# A minibinder against a Smittium ribosomal protein/NADH dehydrogenase domain-containing protein

The binder covers an exposed β-strand edge and a neighbouring helix on the target, a ribosomal protein/NADH dehydrogenase domain-containing protein from Smittium. This surface mixes hydrophobic side chains with charged ones. All structures and binding outcomes here are computed predictions, with no affinity measurements behind them.

Target sequence, possibly one domain of the protein: MTKLATSLLELRIHFCPNSPASQGLKTFVLNKYKTLKANQPTLPILIRESDNAAPKIFARFHKGIEKSANVEGLQETEISQVFDKLVTPEHKKALN

Starting binder, 82 residues: QFFLRFLQDPLTGDRIEVDKRKVKTAKTLKVEVKRVAEKQGLKIEAEILSDNVLKVRQSVNGFTSVVEINAKTKERDIYVIQ

A model of the two together, with the target as the first chain:
Amino acid sequence: MTKLATSLLELRIHFCPNSPASQGLKTFVLNKYKTLKANQPTLPILIRESDNAAPKIFARFHKGIEKSANVEGLQETEISQVFDKLVTPEHKKALN
Amino acid sequence: QFFLRFLQDPLTGDRIEVDKRKVKTAKTLKVEVKRVAEKQGLKIEAEILSDNVLKVRQSVNGFTSVVEINAKTKERDIYVIQ
Repeated sequence: MTKLATSLLELRIHFCPNSPASQGLKTFVLNKYKTLKANQPTLPILIRESDNAAPKIFARFHKGIEKSANVEGLQETEISQVFDKLVTPEHKKALN
Repeated sequence: QFFLRFLQDPLTGDRIEVDKRKVKTAKTLKVEVKRVAEKQGLKIEAEILSDNVLKVRQSVNGFTSVVEINAKTKERDIYVIQ
């Protein structure tokens, strides 16, 4: 189960429903959405389908920080790895 | 003739197919979405948010699926509320 950063405020997932390049992302969302929502009920997960959309995942964090990844042409397992990097906590500097 | 597919829930949501030629505004989209939903036996709530944006909700098994559709661009924003 992916460990989400506590600063994560919103996920947005964009893709074209008809594009072969977006098929991996569609599959990833279909397999992952229910689990993510069950584990994080208050996290908004917004899916936008558009004829002109490249397959992208956006993560919004507090303090106005946004990160995104283009996953065009990637398979579901590759997208899972990209997603994990996008939404997991970043390394912090050690002050001690 | 065109079909516009709506995904109200990526995993378990029903799909409502609408002919793009019949949909120019949120008002006409609401009429068609309700007509098709009734034929499929689906219980939905539809609310016009603006001239071009329709919000459709369906509650099933404790989940509320929401789709916001732009009638001009045909873009759909899909999310679930628990």

At the start, binder strand 6 pairs with the target strand through backbone hydrogen bonds, R76 to target E49 and I78 to target I47. Binder L11 and V80 reach the helix, at target K34 and Y33 respectively.

Mutations are always in the binder. Each trial is built on and compared with the reference, the best design so far. Unless a variant becomes the reference, all its mutations are dropped.

## Positions outside the contact surface

Trial 1 makes R21→S in a loop and Q58→R in strand 4, where neither original residue steadily touches the target. The pair is predicted to strengthen binding and becomes the reference. The new residues make no steady contact either, but binder E75 gains a salt bridge to target R48. Any effect is probably indirect.

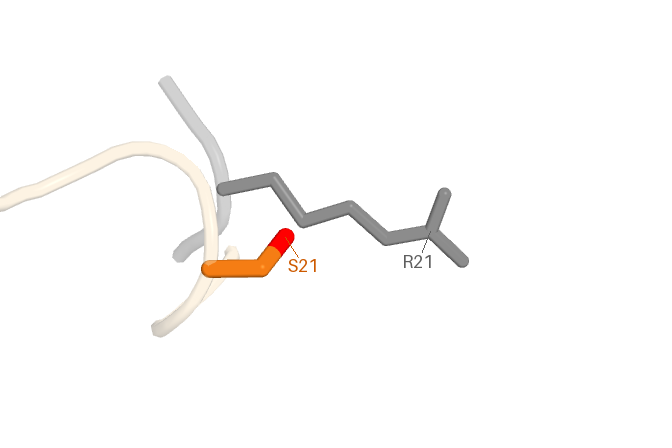
R21→S, with the old side chain gray and the new one orange; target residues, blue in the close-ups, are too distant to appear here. In every panel, a dashed line is a polar contact in that particular model; the description keeps to bonds found in a majority of the models.

Trial 2 restores arginine with S21→R and adds I44→V and D51→E in loops and N70→D in strand 5. None of these positions has a steady target contact. The modelled interface improves greatly, and this variant, still carrying R58, becomes the reference. The mutated residues stay out of contact, yet binder L7 trades its packing against target Y33 for a backbone hydrogen bond to target E49. Binder P10 settles against target Y33 and I47, while binder R5 loses its salt bridge to target E49. A better seating of strand 1 and its loop may explain the gain, though no single mutation can be credited.

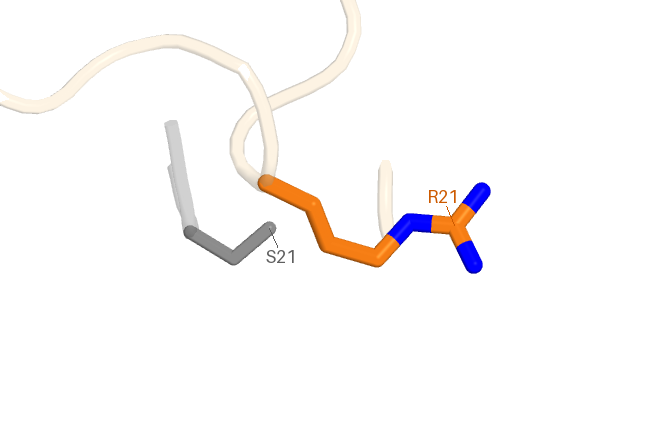
S21→R, with no target residue near enough to draw.

## Strands 1, 2 and 6 along the target strand

Trial 3 combines L7→I, R15→T, F63→Y and I78→S. In the reference, L7 bonds to target E49, and R15 forms a salt bridge with it while lying near the like-charged target K26. F63 grazes target K37, and I78 rests against target I47 and E49. Binding is predicted to weaken. I7 and S78 keep their backbone bonds, and I7 adds packing against target E49, but S78 loses the isoleucine's packing and T15 and Y63 make no steady contact. The lost salt bridge and hydrophobic cover are plausible causes.

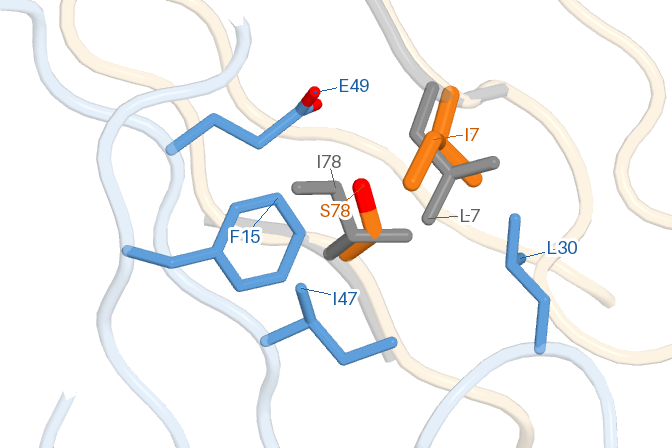
I78→S and L7→I beside target F15, L30, I47 and E49.

Trial 4 pairs L7→H, at the hydrogen bond to target E49, with Y79→I, whose ring lies against target L46. The modelled interface deteriorates sharply. The variant cannot be placed reliably on the target, so there are no contacts to show which change matters.

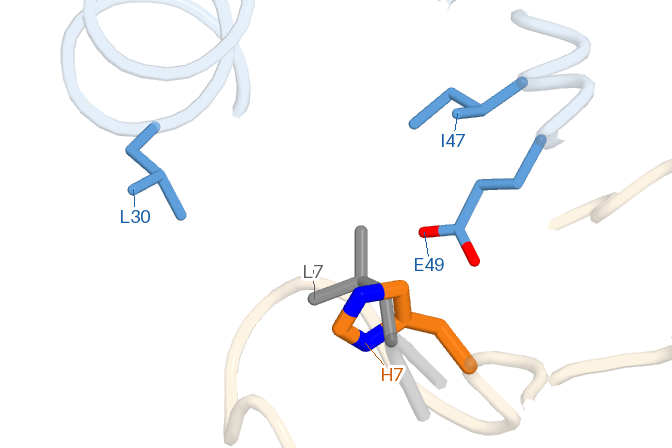
L7→H near target L30, I47 and E49.

In trial 5, F6→L replaces a residue that brushes target E49, and R15→K replaces one bridged to it. The result is a large predicted weakening of binding. Neither new residue holds a contact, and binder L7, P10 and L11 lose their links to target E49, I47 and Y33 respectively. Binder R5 now bridges to target E49 and binder Q8 meets target L30, without making up the loss. Lysine keeps the charge but may lack the reach and hydrogen-bonding geometry of arginine.

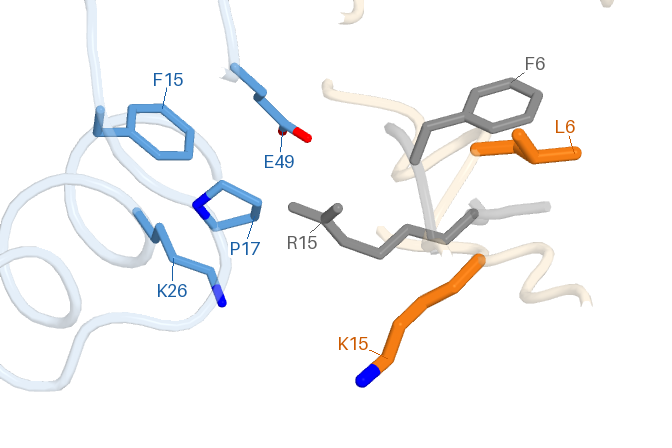
R15→K and F6→L with target F15, P17, K26 and E49.

## The helix face and both ends of strand 6

Trial 6 makes L7→I, L11→I, K74→F and V80→I. L7 bonds to target E49, which K74 only skims, and L11 lies against target Y33 and K34. V80 touches target Y33 and hydrogen-bonds through its backbone to target Y33 and K37. The modelled interface deteriorates greatly. I7 shifts to target Y33, I11 loses contact, I80 gives up the bond to target K37, and F74 remains marginal. Binder R15's salt bridge also goes. Side-chain shape seems to matter here, since even the swaps between similar hydrophobic residues come with lost contacts.

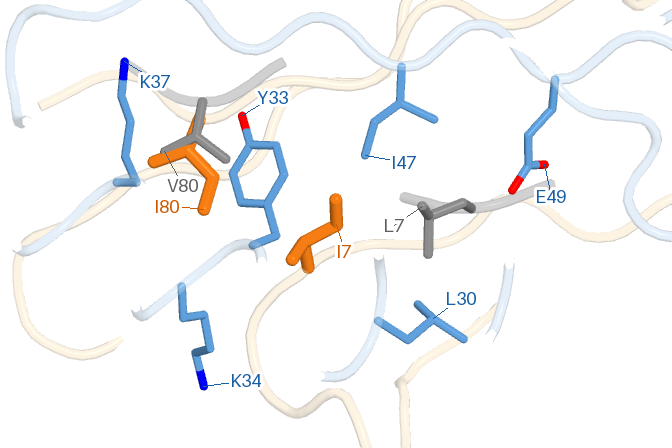
V80→I and L7→I among target L30, Y33, K34, K37, I47 and E49.

Trial 7 introduces R76→W and V80→R. R76 holds target E49 by backbone pairing, packing and a salt bridge, while V80 sits against target Y33. Binding is predicted to weaken greatly, and no dependable binding arrangement emerges. Tryptophan cannot form the salt bridge, and arginine would put positive charge near target K37. Either could contribute.

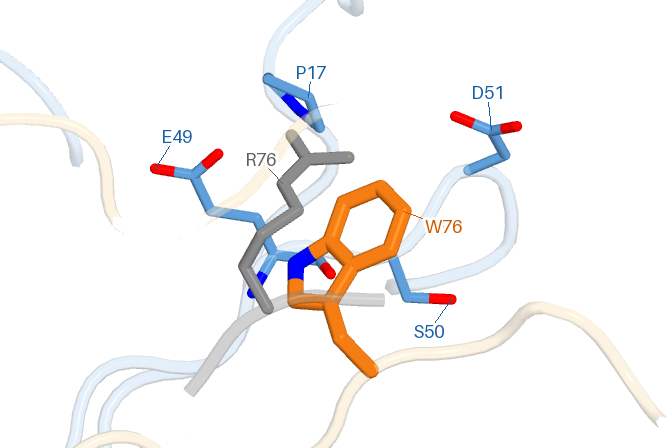
R76→W beside target P17, E49, S50 and D51.

Trial 8 tests L7→T and Y79→E, at the contacts with target E49 and L46 respectively. The modelled interface deteriorates. T7 keeps the backbone bond and adds a further hydrogen bond to target E49, and E79 still touches target L46, but binder R15 loses its salt bridge. That loss, or a carboxylate's poor match to leucine, may outweigh the added bond.

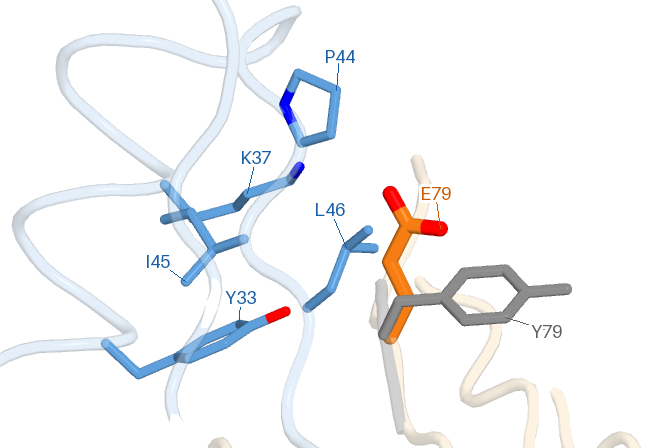
Y79→E with target Y33, K37, P44, I45 and L46.

Trial 9 applies R15→L and R76→H to arginines that both bridge to target E49. Predicted binding weakens steeply. The variant has no trustworthy placement, plausibly because neither leucine nor a mostly neutral histidine can balance the glutamate's charge.

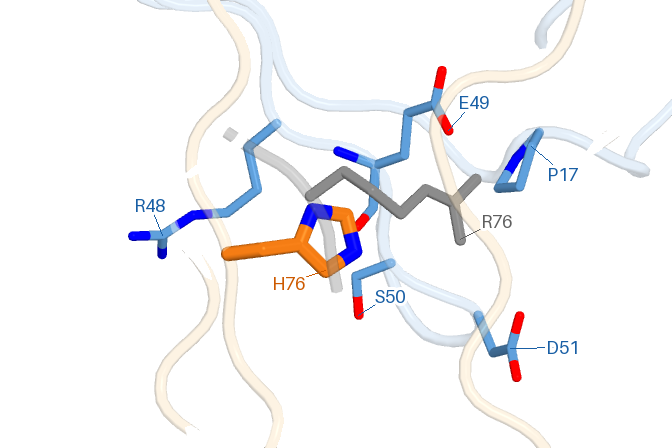
R76→H near target P17, R48, E49, S50 and D51.

## The rim and the charged strand edge

Trial 10 makes G13→S in strand 2 and Q82→E at the C-terminus, where the original residues lightly touch target L30 and P41 respectively. The modelled interface deteriorates markedly. Both light contacts vanish, binder P10 leaves target Y33 and I47, and binder L7 and R5 return to the partners they had before trial 2. Glycine may allow a backbone shape that seats the loop, although the added negative charge could also be responsible.

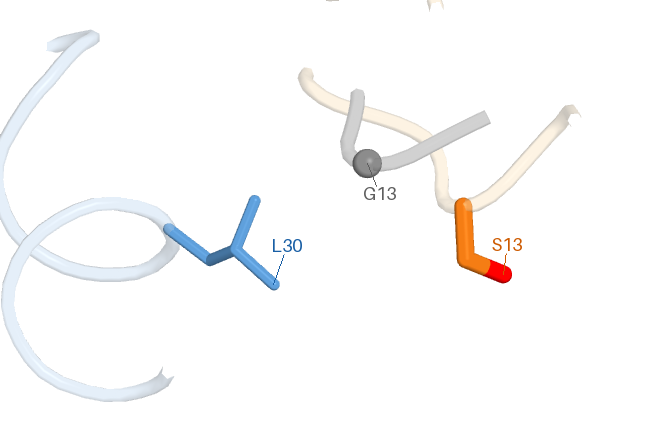
G13→S next to target L30.

Trial 11 combines R15→F, K20→Y, D77→A and Y79→I. R15 and D77 form salt bridges with target E49 and R48 respectively, K20 grazes target D51, and Y79 covers target L46. These changes are predicted to weaken binding severely, leaving the binder's position uncertain. Removing charge partners for adjacent target residues is a likely contributor.

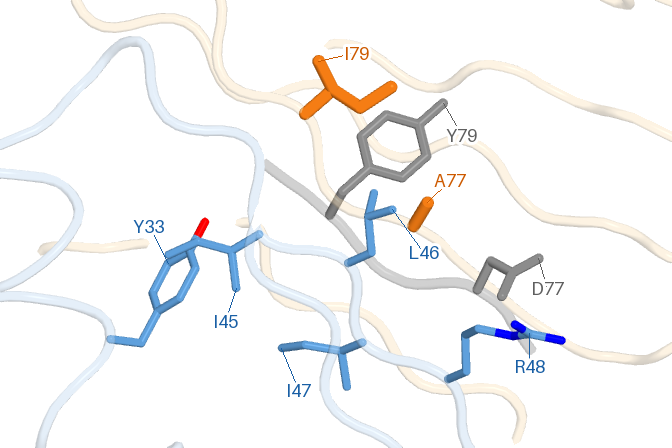
D77→A and Y79→I with target Y33, I45, L46, I47 and R48.

Trial 12 brings L7→M, R15→K, K74→A and V80→A. L7 and R15 engage target E49, K74 skims it, and V80 meets target Y33 and K37. The modelled interface deteriorates substantially. A74 and A80 preserve their predecessors' contacts, and binder Q8 gains one with target L30. M7 lies against target I47 and E49 without the backbone bond, and K15 again makes no steady contact. The contacts therefore point more to positions 7 and 15 than to the alanines.

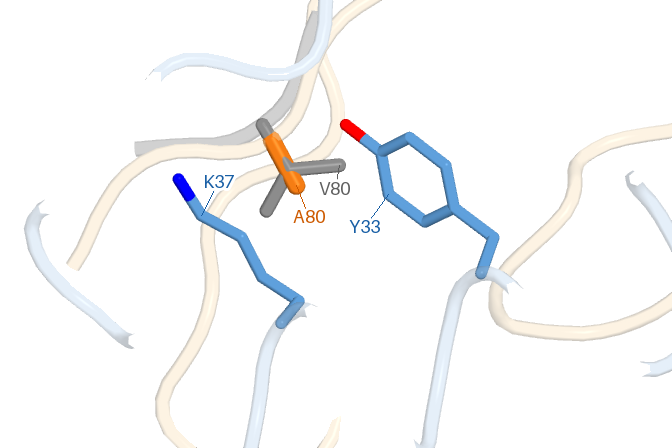
V80→A beside target Y33 and K37.

Trial 13 makes F6→Q, R15→K, E75→Y and I78→T. F6 brushes target E49 and R15 bridges to it. E75 bridges to target R48 and touches target S50, while I78 covers target I47 and E49. A large weakening of binding is predicted, with no reliable model of the complex. Lost charge pairing and a smaller, more polar residue at 78 may both count.

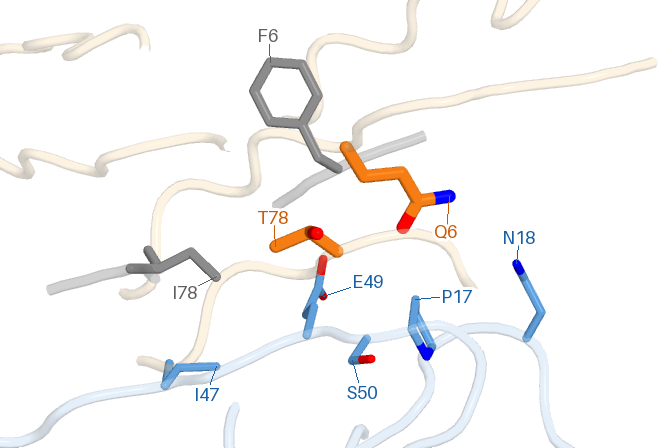
I78→T and F6→Q, laid onto the reference pose, with target P17, N18, I47, E49 and S50.

## Where the strand edge meets the helix

Trial 14 pairs L7→Y, at the bond to target E49, with V80→I, at target Y33 and K37. The modelled interface deteriorates strongly. Y7 has no steady contact, and I80 again lacks the bond to target K37. Binder L11 leaves target Y33, and binder R5 replaces R15 at target E49. The bulkier side chains may displace this part of the binder.

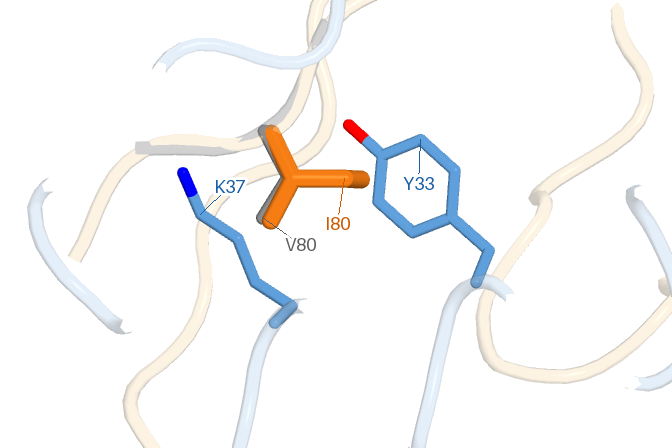
V80→I against target Y33 and K37.

In trial 15, L11→E alters the loop residue lying against target Y33 and K34, and R76→K alters a main partner of target E49. Binding is predicted to weaken sharply, and the binder cannot be positioned with confidence. Glutamate is a poor substitute for leucine against an aromatic ring, and lysine may not reproduce arginine's grip.

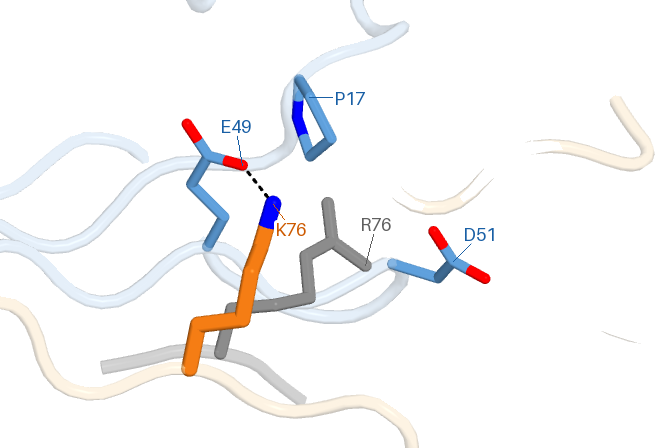
R76→K near target P17, E49 and D51.

Trial 16 combines P10→L, R15→Y, E75→Y and I78→V. P10 touches target Y33 and I47, I78 covers target I47 and E49, and R15 and E75 bridge to target E49 and R48 respectively. The modelled interface deteriorates heavily, and no credible arrangement remains to inspect. Losing the charges, proline's rigidity or some hydrophobic bulk could each play a part.

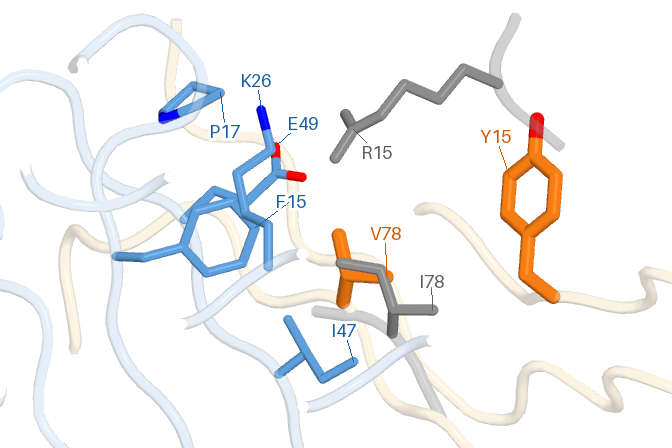
I78→V and R15→Y with target F15, P17, K26, I47 and E49.

## The whole interface

The best design overall comes from trial 2. It carries I44→V, D51→E, Q58→R and N70→D relative to the start and is predicted to bind far more strongly, with a confidently modelled interface.

Final sequence: QFFLRFLQDPLTGDRIEVDKRKVKTAKTLKVEVKRVAEKQGLKVEAEILSENVLKVRRSVNGFTSVVEIDAKTKERDIYVIQ

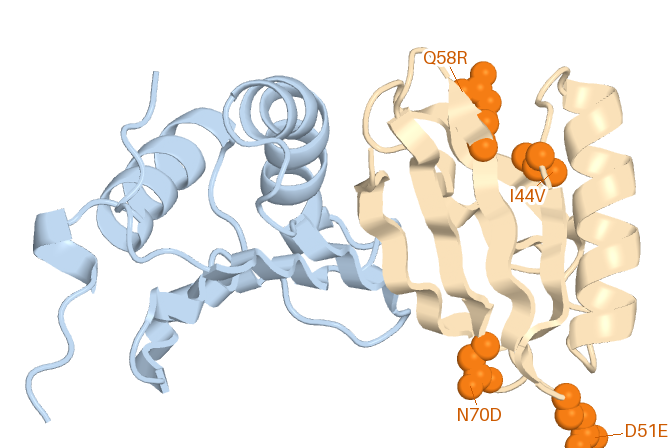
The final complex, with the target pale blue, the binder pale orange and the side chains that differ from the start as orange spheres.

Every trial changes several residues, so preferences at single positions are inferences. The predictions favor a binder strand paired with target I47 and E49, with complementary charges alongside: binder R15 and R76 for target E49, and binder E75 and D77 for target R48. They also favor closely fitting hydrophobic side chains, with binder I78 on target I47, Y79 on target L46, and P10, L11 and V80 around target Y33. Binder L7 and G13 may help seat the loop between them.

The predictions disfavor removing those charges, replacing the arginines with lysine, putting polar residues at the hydrophobic contacts, and adding bulk at binder positions 7 and 80. The gains come with changes outside the contact surface that leave these interface side chains in place.